# Tuning a minibinder against a GatB/YqeY domain protein

The target is a GatB/YqeY domain-containing protein from bacterial candidate phyla. The site is mostly helical, mixing hydrophobic side chains with charged and polar ones.

Target sequence: MTLKEQINQDFKEAFKGKDENRVSVLRLFNSAIKNREVEKRTKLSKSETDLKKLESESQLTDEEVLAVLNTEIKRRKESAEQYQRGGRPELAAQEEAELKILSAYLPEQLGEEELRQIVVESIKESGAAGVPELGKVMKVLMPRVKGKADGGLVNKIVKEELGE

Starting minibinder, 86 residues: SLAAIQFELVYDKFVQEGAKYRIRELSKKQFKEVVKKATKEMKKVAKKNKKLKKELEEIIEEGSKVKDYGEAFDKILDGFDEIMFQ

A model of the two together, with the target as the first chain:
Amino acid sequence: MTLKEQINQDFKEAFKGKDENRVSVLRLFNSAIKNREVEKRTKLSKSETDLKKLESESQLTDEEVLAVLNTEIKRRKESAEQYQRGGRPELAAQEEAELKILSAYLPEQLGEEELRQIVVESIKESGAAGVPELGKVMKVLMPRVKGKADGGLVNKIVKEELGE
Amino acid sequence: SLAAIQFELVYDKFVQEGAKYRIRELSKKQFKEVVKKATKEMKKVAKKNKKLKKELEEIIEEGSKVKDYGEAFDKILDGFDEIMFQ
């Protein structure tokens, strides 16, 4: 079952179970996915005229759905921070509850110890000697951690291991 | 079906316009703009489907009676979801 299919099934179950927070979050997530599919279809239509191929190839893959998910998570993180700064912790807590719902769809996240080991291995393979060569490390590292770790944490650990 | 496609276009327009804002803190002006744009889409894509148009208009009108505009937005979508899952 694709990630998109699982999200649709969870939305239906949340609606039937009257789980209002889940319904609200998954409704917006589904809309964001559909928006991205429309964008993808528009780009494909410039070179593809077969309507059946356009429909099938414009559907988002699990990787593309995860990209949408990370965008939705980022928006909630930013809102929660804004509410905290604005003295509205009750609204920040609500944003964090929505984050928890969305985060359940992320693939298993790498622990800090696992991530650090992958970073050390990536530094060794890249031949990078220090922070000025961060780009060398990221080129080897990113395929291994994409979607499995927070980008801020990745950068932090890389800089620590490069000695800066 | 054509009616399902028409419904989905209006549904998505309403959600997308609302999602431009913080839904929990929708102002009256923002809510009215969302409804206006969704209604315009409805008249465009469901011009000849009077049954669907009446049904959606009734849902929008009923949900708009709620004074909290974030709750009004959610109430309209609950009505739309009842069509989707029926």

Every structure and shift in binding described here is a computational prediction rather than a measurement. The starting design, which has no reliable placement on the target, is the current lead until a mutant outranks it.

## E82V

Is E82V a stronger or weaker binder than the current lead? It is predicted to be weaker. Valine replaces an acid on binder helix 4 with a small hydrophobic group, but neither design docks reliably enough to explain the drop.

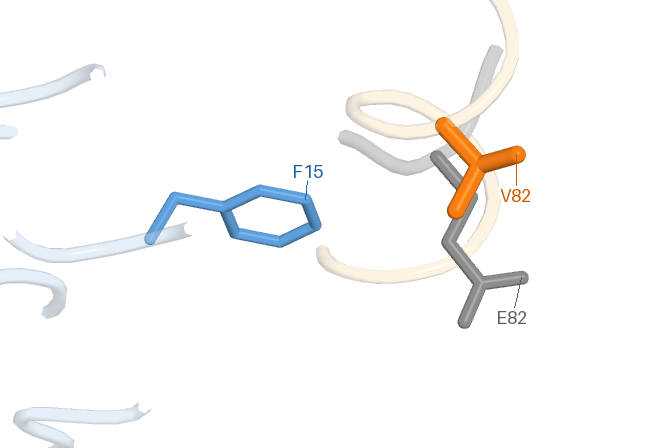
E82V near target Phe15, with the old side chain in gray, the new one in orange and target residues in blue. In every panel, a dashed line is a polar contact in that particular model; the description keeps to bonds found in a majority of the models.

## E82F

How does E82F affect recognition of the target? Predicted recognition suffers. An aromatic ring at the same position also leaves the docking uncertain, suggesting that hydrophobicity here is not enough.

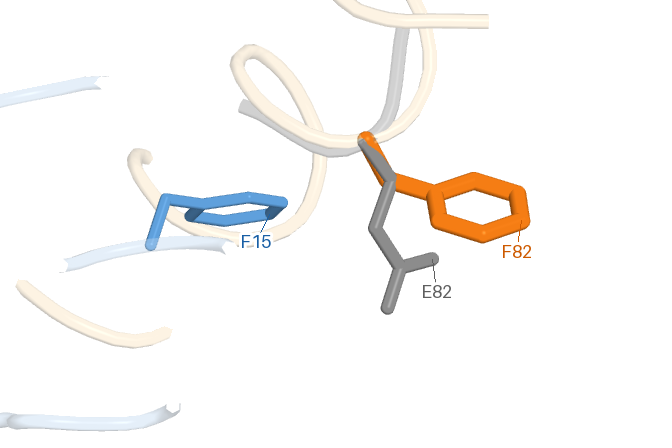
E82F near target Phe15.

## Q16Y

Where does Q16Y stand against the current lead? Behind it in predicted binding. On binder helix 1, a flexible amide becomes a bulky phenol, with no dependable interface to interpret.

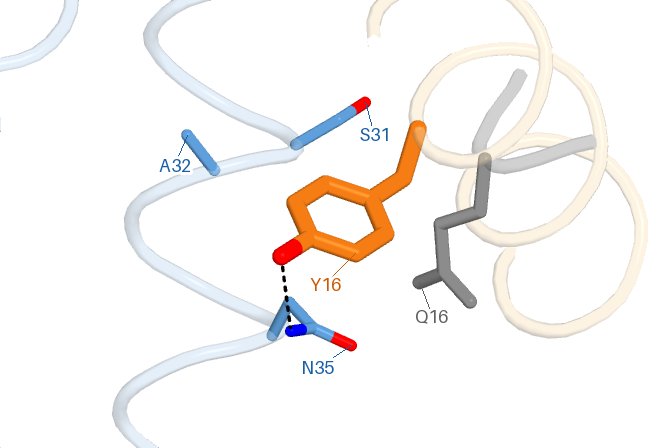
Q16Y with target Ser31, Ala32 and Asn35.

## D81R and E82S

Is D81R with E82S likely to harm binding? Yes, according to the prediction. Binder helix 4 trades neighboring acids for a positive charge and a small hydroxyl. Placement stays unresolved, and neither change can be blamed alone.

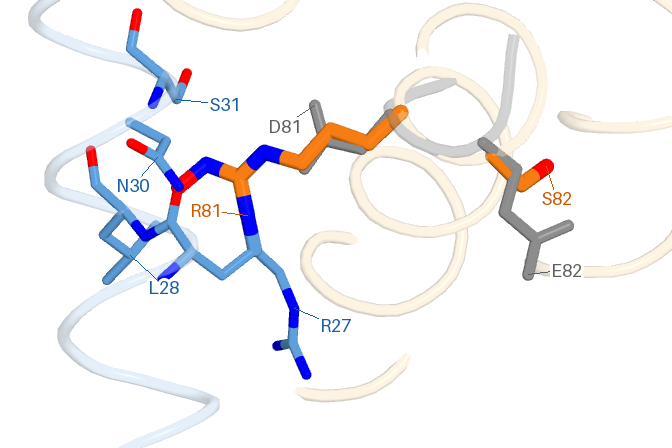
D81R and E82S with target Arg27, Leu28, Asn30 and Ser31, the old binder overlaid on the new pose.

## R22I and L77D

How does R22I with L77D compare? It probably underperforms the current lead. A binder loop loses a positive charge while helix 4 gains a negative one, and there are no trustworthy contacts to say which matters.

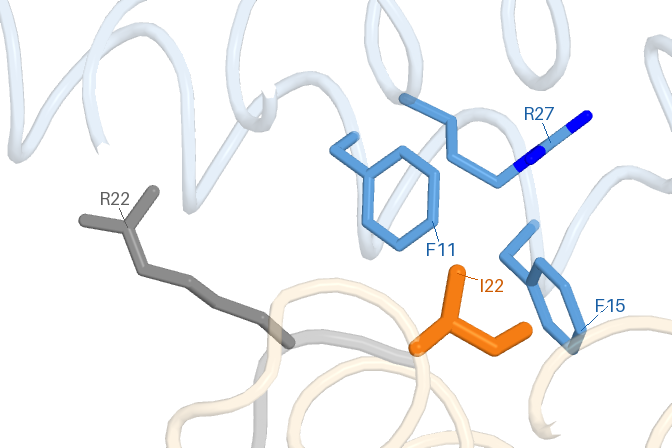
R22I with target Phe11, Phe15 and Arg27, the old binder overlaid on the new pose.

## E25F

Which binds more strongly, E25F or the current lead? The lead, as modelled. Swapping a binder loop's acid for an aromatic ring still gives no convincing docking.

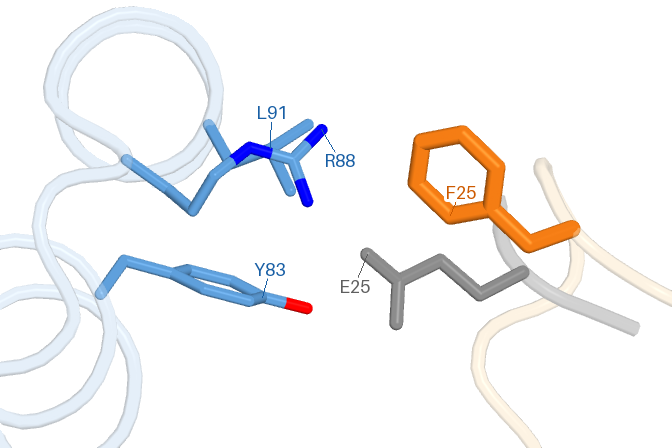
E25F with target Tyr83, Arg88 and Leu91.

## V15K and D81W

Does V15K with D81W make a stronger or weaker binder? Weaker, by prediction. Binder helix 1 gains a charge and helix 4 trades one for a large ring, but the uncertain placement offers no explanation.

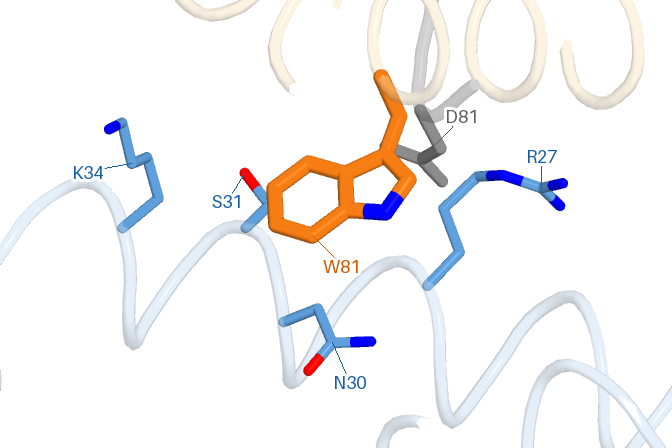
D81W with target Arg27, Asn30, Ser31 and Lys34, the old binder overlaid on the new pose.

## D74E and D78T

What do D74E and D78T do to recognition? Predicted recognition improves greatly, and this mutant becomes the current lead.

The binder now has a well-defined placement. On helix 4, its Glu74 forms a hydrogen bond with target Ser24 and a salt bridge with target Arg27, while its Thr78 only grazes target Phe15 and Arg27. Glutamate reaches one carbon farther than aspartate, which may bring those partners within range. Removing the charge at binder position 78 could also help, so the credit belongs to the pair.

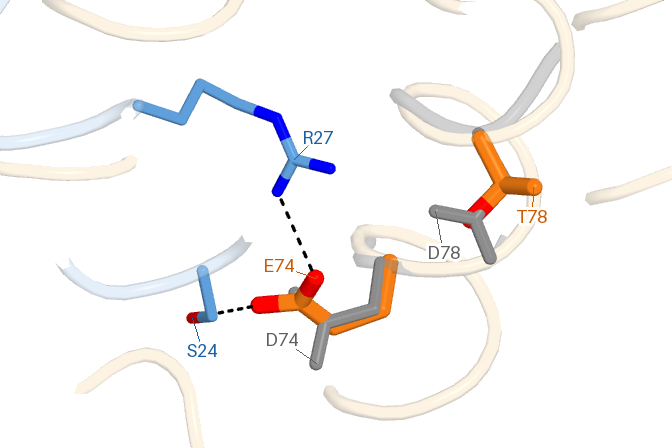
D74E and D78T with target Ser24 and Arg27.

## F85I

Where does F85I stand against the current lead? Far behind in predicted binding. Phe85, on binder helix 4, rests against target Phe11, Lys12 and Phe15. With isoleucine, reliable docking disappears. A smaller, branched side chain probably cannot cover this aromatic patch as a flat ring does.

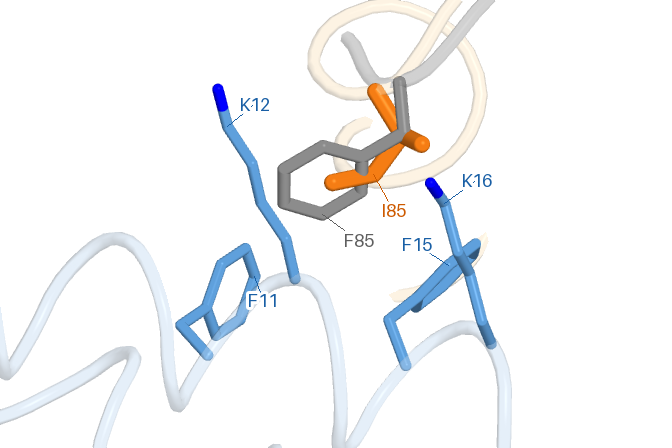
F85I with target Phe11, Lys12, Phe15 and Lys16.

## F85Q

Is F85Q likely to hurt binding? Yes, the predicted harm is large. A polar amide replaces the same ring, and the placement again becomes uncertain. Glutamine is presumably a poor partner for the target's phenylalanines.

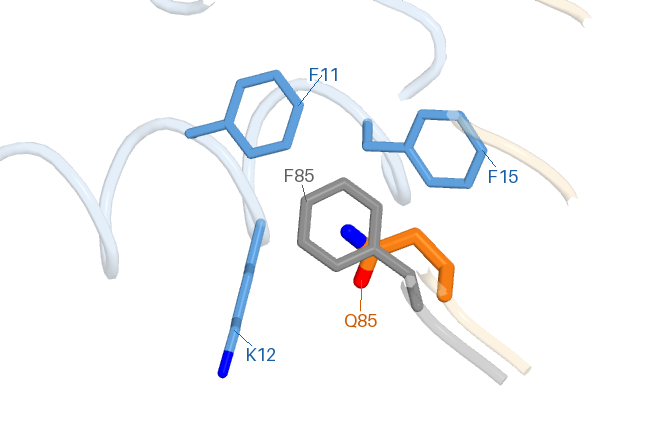
F85Q with target Phe11, Lys12 and Phe15.

## R22I and F85L

How does R22I with F85L measure up? It is expected to underperform the current lead by a wide margin. In the lead, binder Arg22 only brushes target Ser79 and Tyr83, whereas binder Phe85 sits against the aromatic patch. The mutant has no settled placement. Losing the ring is a plausible cause, though this pair does not isolate it.

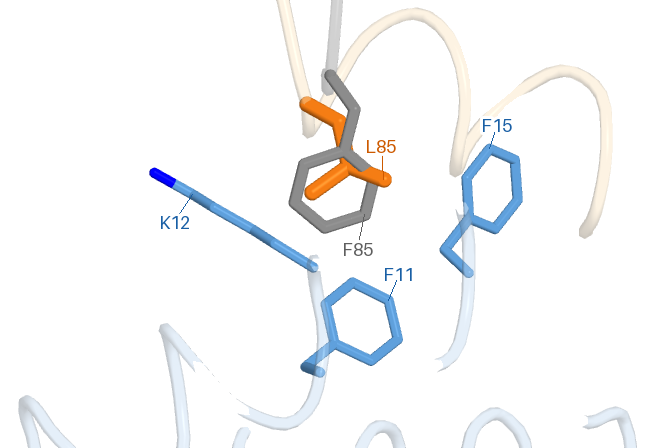
F85L with target Phe11, Lys12 and Phe15.

## L77A

Which binds more strongly, L77A or the current lead? The mutant is predicted to, and it becomes the lead, keeping D74E and D78T.

On binder helix 4, alanine lies against target Arg27, as leucine does before the change. Elsewhere, binder Tyr11 loses its hydrogen bond to that arginine, and binder Glu25 loses its salt bridge with target Arg88. A smaller side chain may ease crowding, but the contacts alone do not explain the gain.

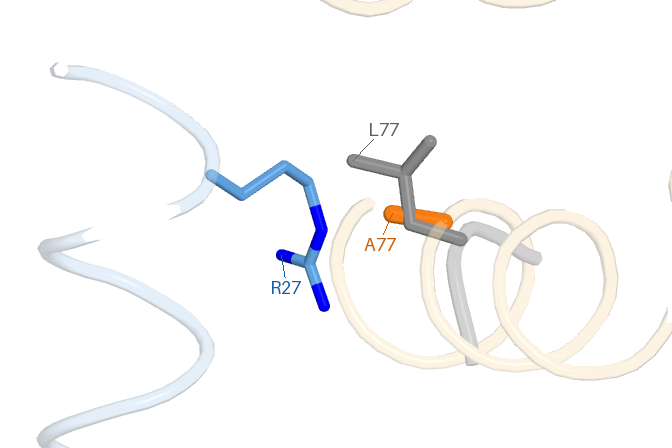
L77A beside target Arg27.

## R22L

Is R22L stronger or weaker than the current lead? Much weaker, in the prediction. In this lead, the binder's loop residue Arg22 forms a hydrogen bond with target Gln82. Leucine's side chain cannot do that, and the docking becomes unreliable. The lost bond may matter while the rest of the loop stays unchanged.

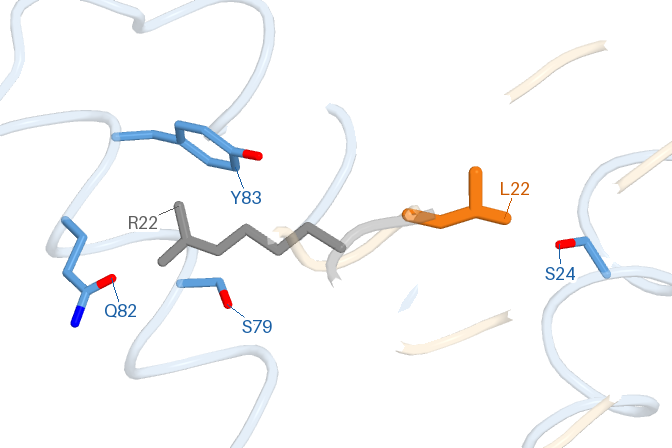
R22L with target Ser24, Ser79, Gln82 and Tyr83, the mutant overlaid on the earlier design's pose.

## Y21D and F85Y

How do Y21D and F85Y affect recognition? Computed recognition suffers badly. Binder Tyr21, in the loop, has no consistent target contact, and its replacement just skims target Arg75. Binder Tyr85 keeps the ring's contacts with target Phe11, Lys12 and Phe15.

Binder Met84, however, loses touch with target Phe11, while binder Glu25 regains its salt bridge with target Arg88. The added hydroxyl might disturb local packing, or aspartate might unsettle the loop.

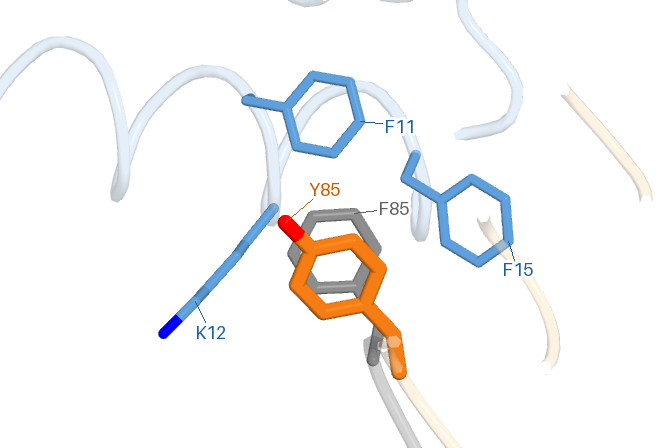
F85Y with target Phe11, Lys12 and Phe15.

## E74L

Where does E74L stand relative to the current lead? Behind it in modelled binding. Binder Glu74's hydrogen bond to target Ser24 and salt bridge with target Arg27 give way to glancing contacts. Binder Arg24 also loses its hydrogen bond to target Gln94. The drop suggests that the target's hydroxyl and positive charge are better met by an acid than a hydrocarbon.

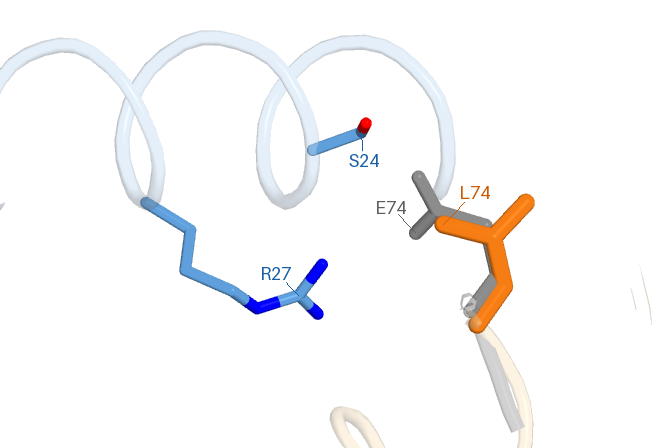
E74L with target Ser24 and Arg27.

## R22N

Is R22N likely to harm binding? No, it is predicted to be about neutral, and the lead stays. Binder Asn22 forms a hydrogen bond with target Tyr83, replacing arginine's bond to target Gln82, and binder Arg24 gains contact with target Leu91. A positive charge at binder position 22 therefore seems dispensable.

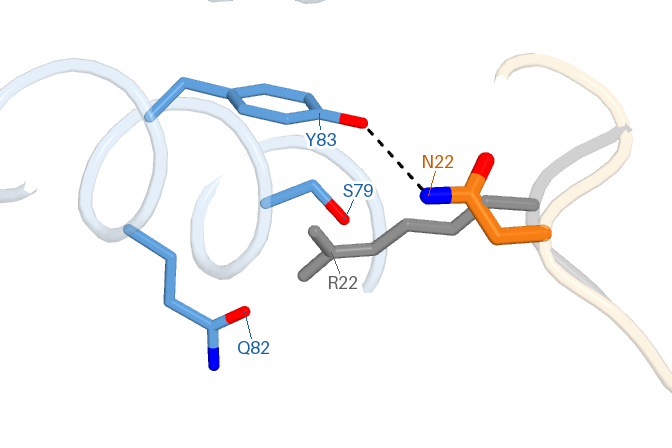
R22N with target Ser79, Gln82 and Tyr83.

## R22L and E25D

How does R22L with E25D compare? It probably matches the current lead, so neither change is kept.

Binder Leu22 gives up the hydrogen bond to target Gln82 but nestles against target Ser79, Gln82 and Tyr83. Binder Asp25 trades glutamate's hydrogen bond and packing with target Tyr83 for a salt bridge to target Arg88 and contact with target Leu91.

Binder Arg24 gains packing and a backbone hydrogen bond with target Tyr83, but approaches the like charge of target Arg76. Binder Asp12 loses its packing against target Lys34, and binder Glu74 its hydrogen bond to target Ser24. Since R22L alone fares so poorly, the shorter acid appears to compensate, perhaps by letting the loop rearrange.

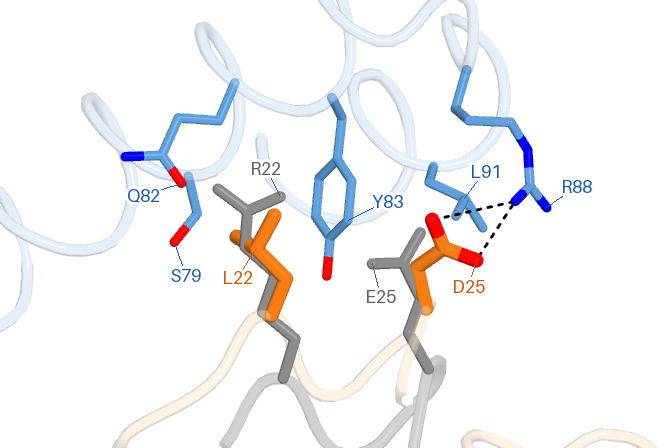
R22L and E25D with target Ser79, Gln82, Tyr83, Arg88 and Leu91.

## What this target wants

The best design carries D74E, L77A and D78T. It ranks far above the start, with a confidently predicted interface.

Final sequence: SLAAIQFELVYDKFVQEGAKYRIRELSKKQFKEVVKKATKEMKKVAKKNKKLKKELEEIIEEGSKVKDYGEAFEKIATGFDEIMFQ

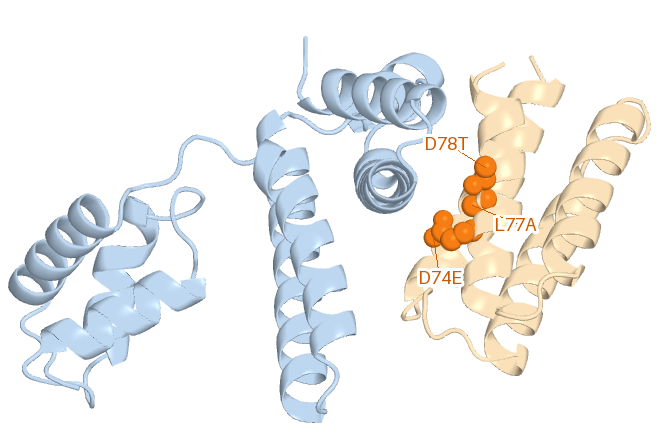
The final complex, with the target in pale blue, the binder in pale orange and side chains that differ from the start as orange spheres.

The predictions favor a binder whose helix 4 meets both charge and aromatic surface. Its Glu74 and Asp81 form salt bridges with target Arg27, and the small Ala77 fits alongside. Its Phe85 covers target Phe11, Lys12 and Phe15, with binder Asp81, Glu82 and Met84 also touching that patch.

On helix 1, binder Tyr11 and Val15 lean against target Arg27, binder Asp12 pairs with target Lys34, and binder Gln16 forms a hydrogen bond with target Asn35. In the loop, binder Ile23 meets target Leu28, and binder Arg24 engages target Gln94, Glu95 and Glu98.

Binder positions 22 and 25 are best chosen together: arginine or asparagine suits Glu25, while leucine is tolerated with Asp25. The predictions argue against R22L alone, replacing the binder's Glu74 with leucine, or giving up its Phe85 ring.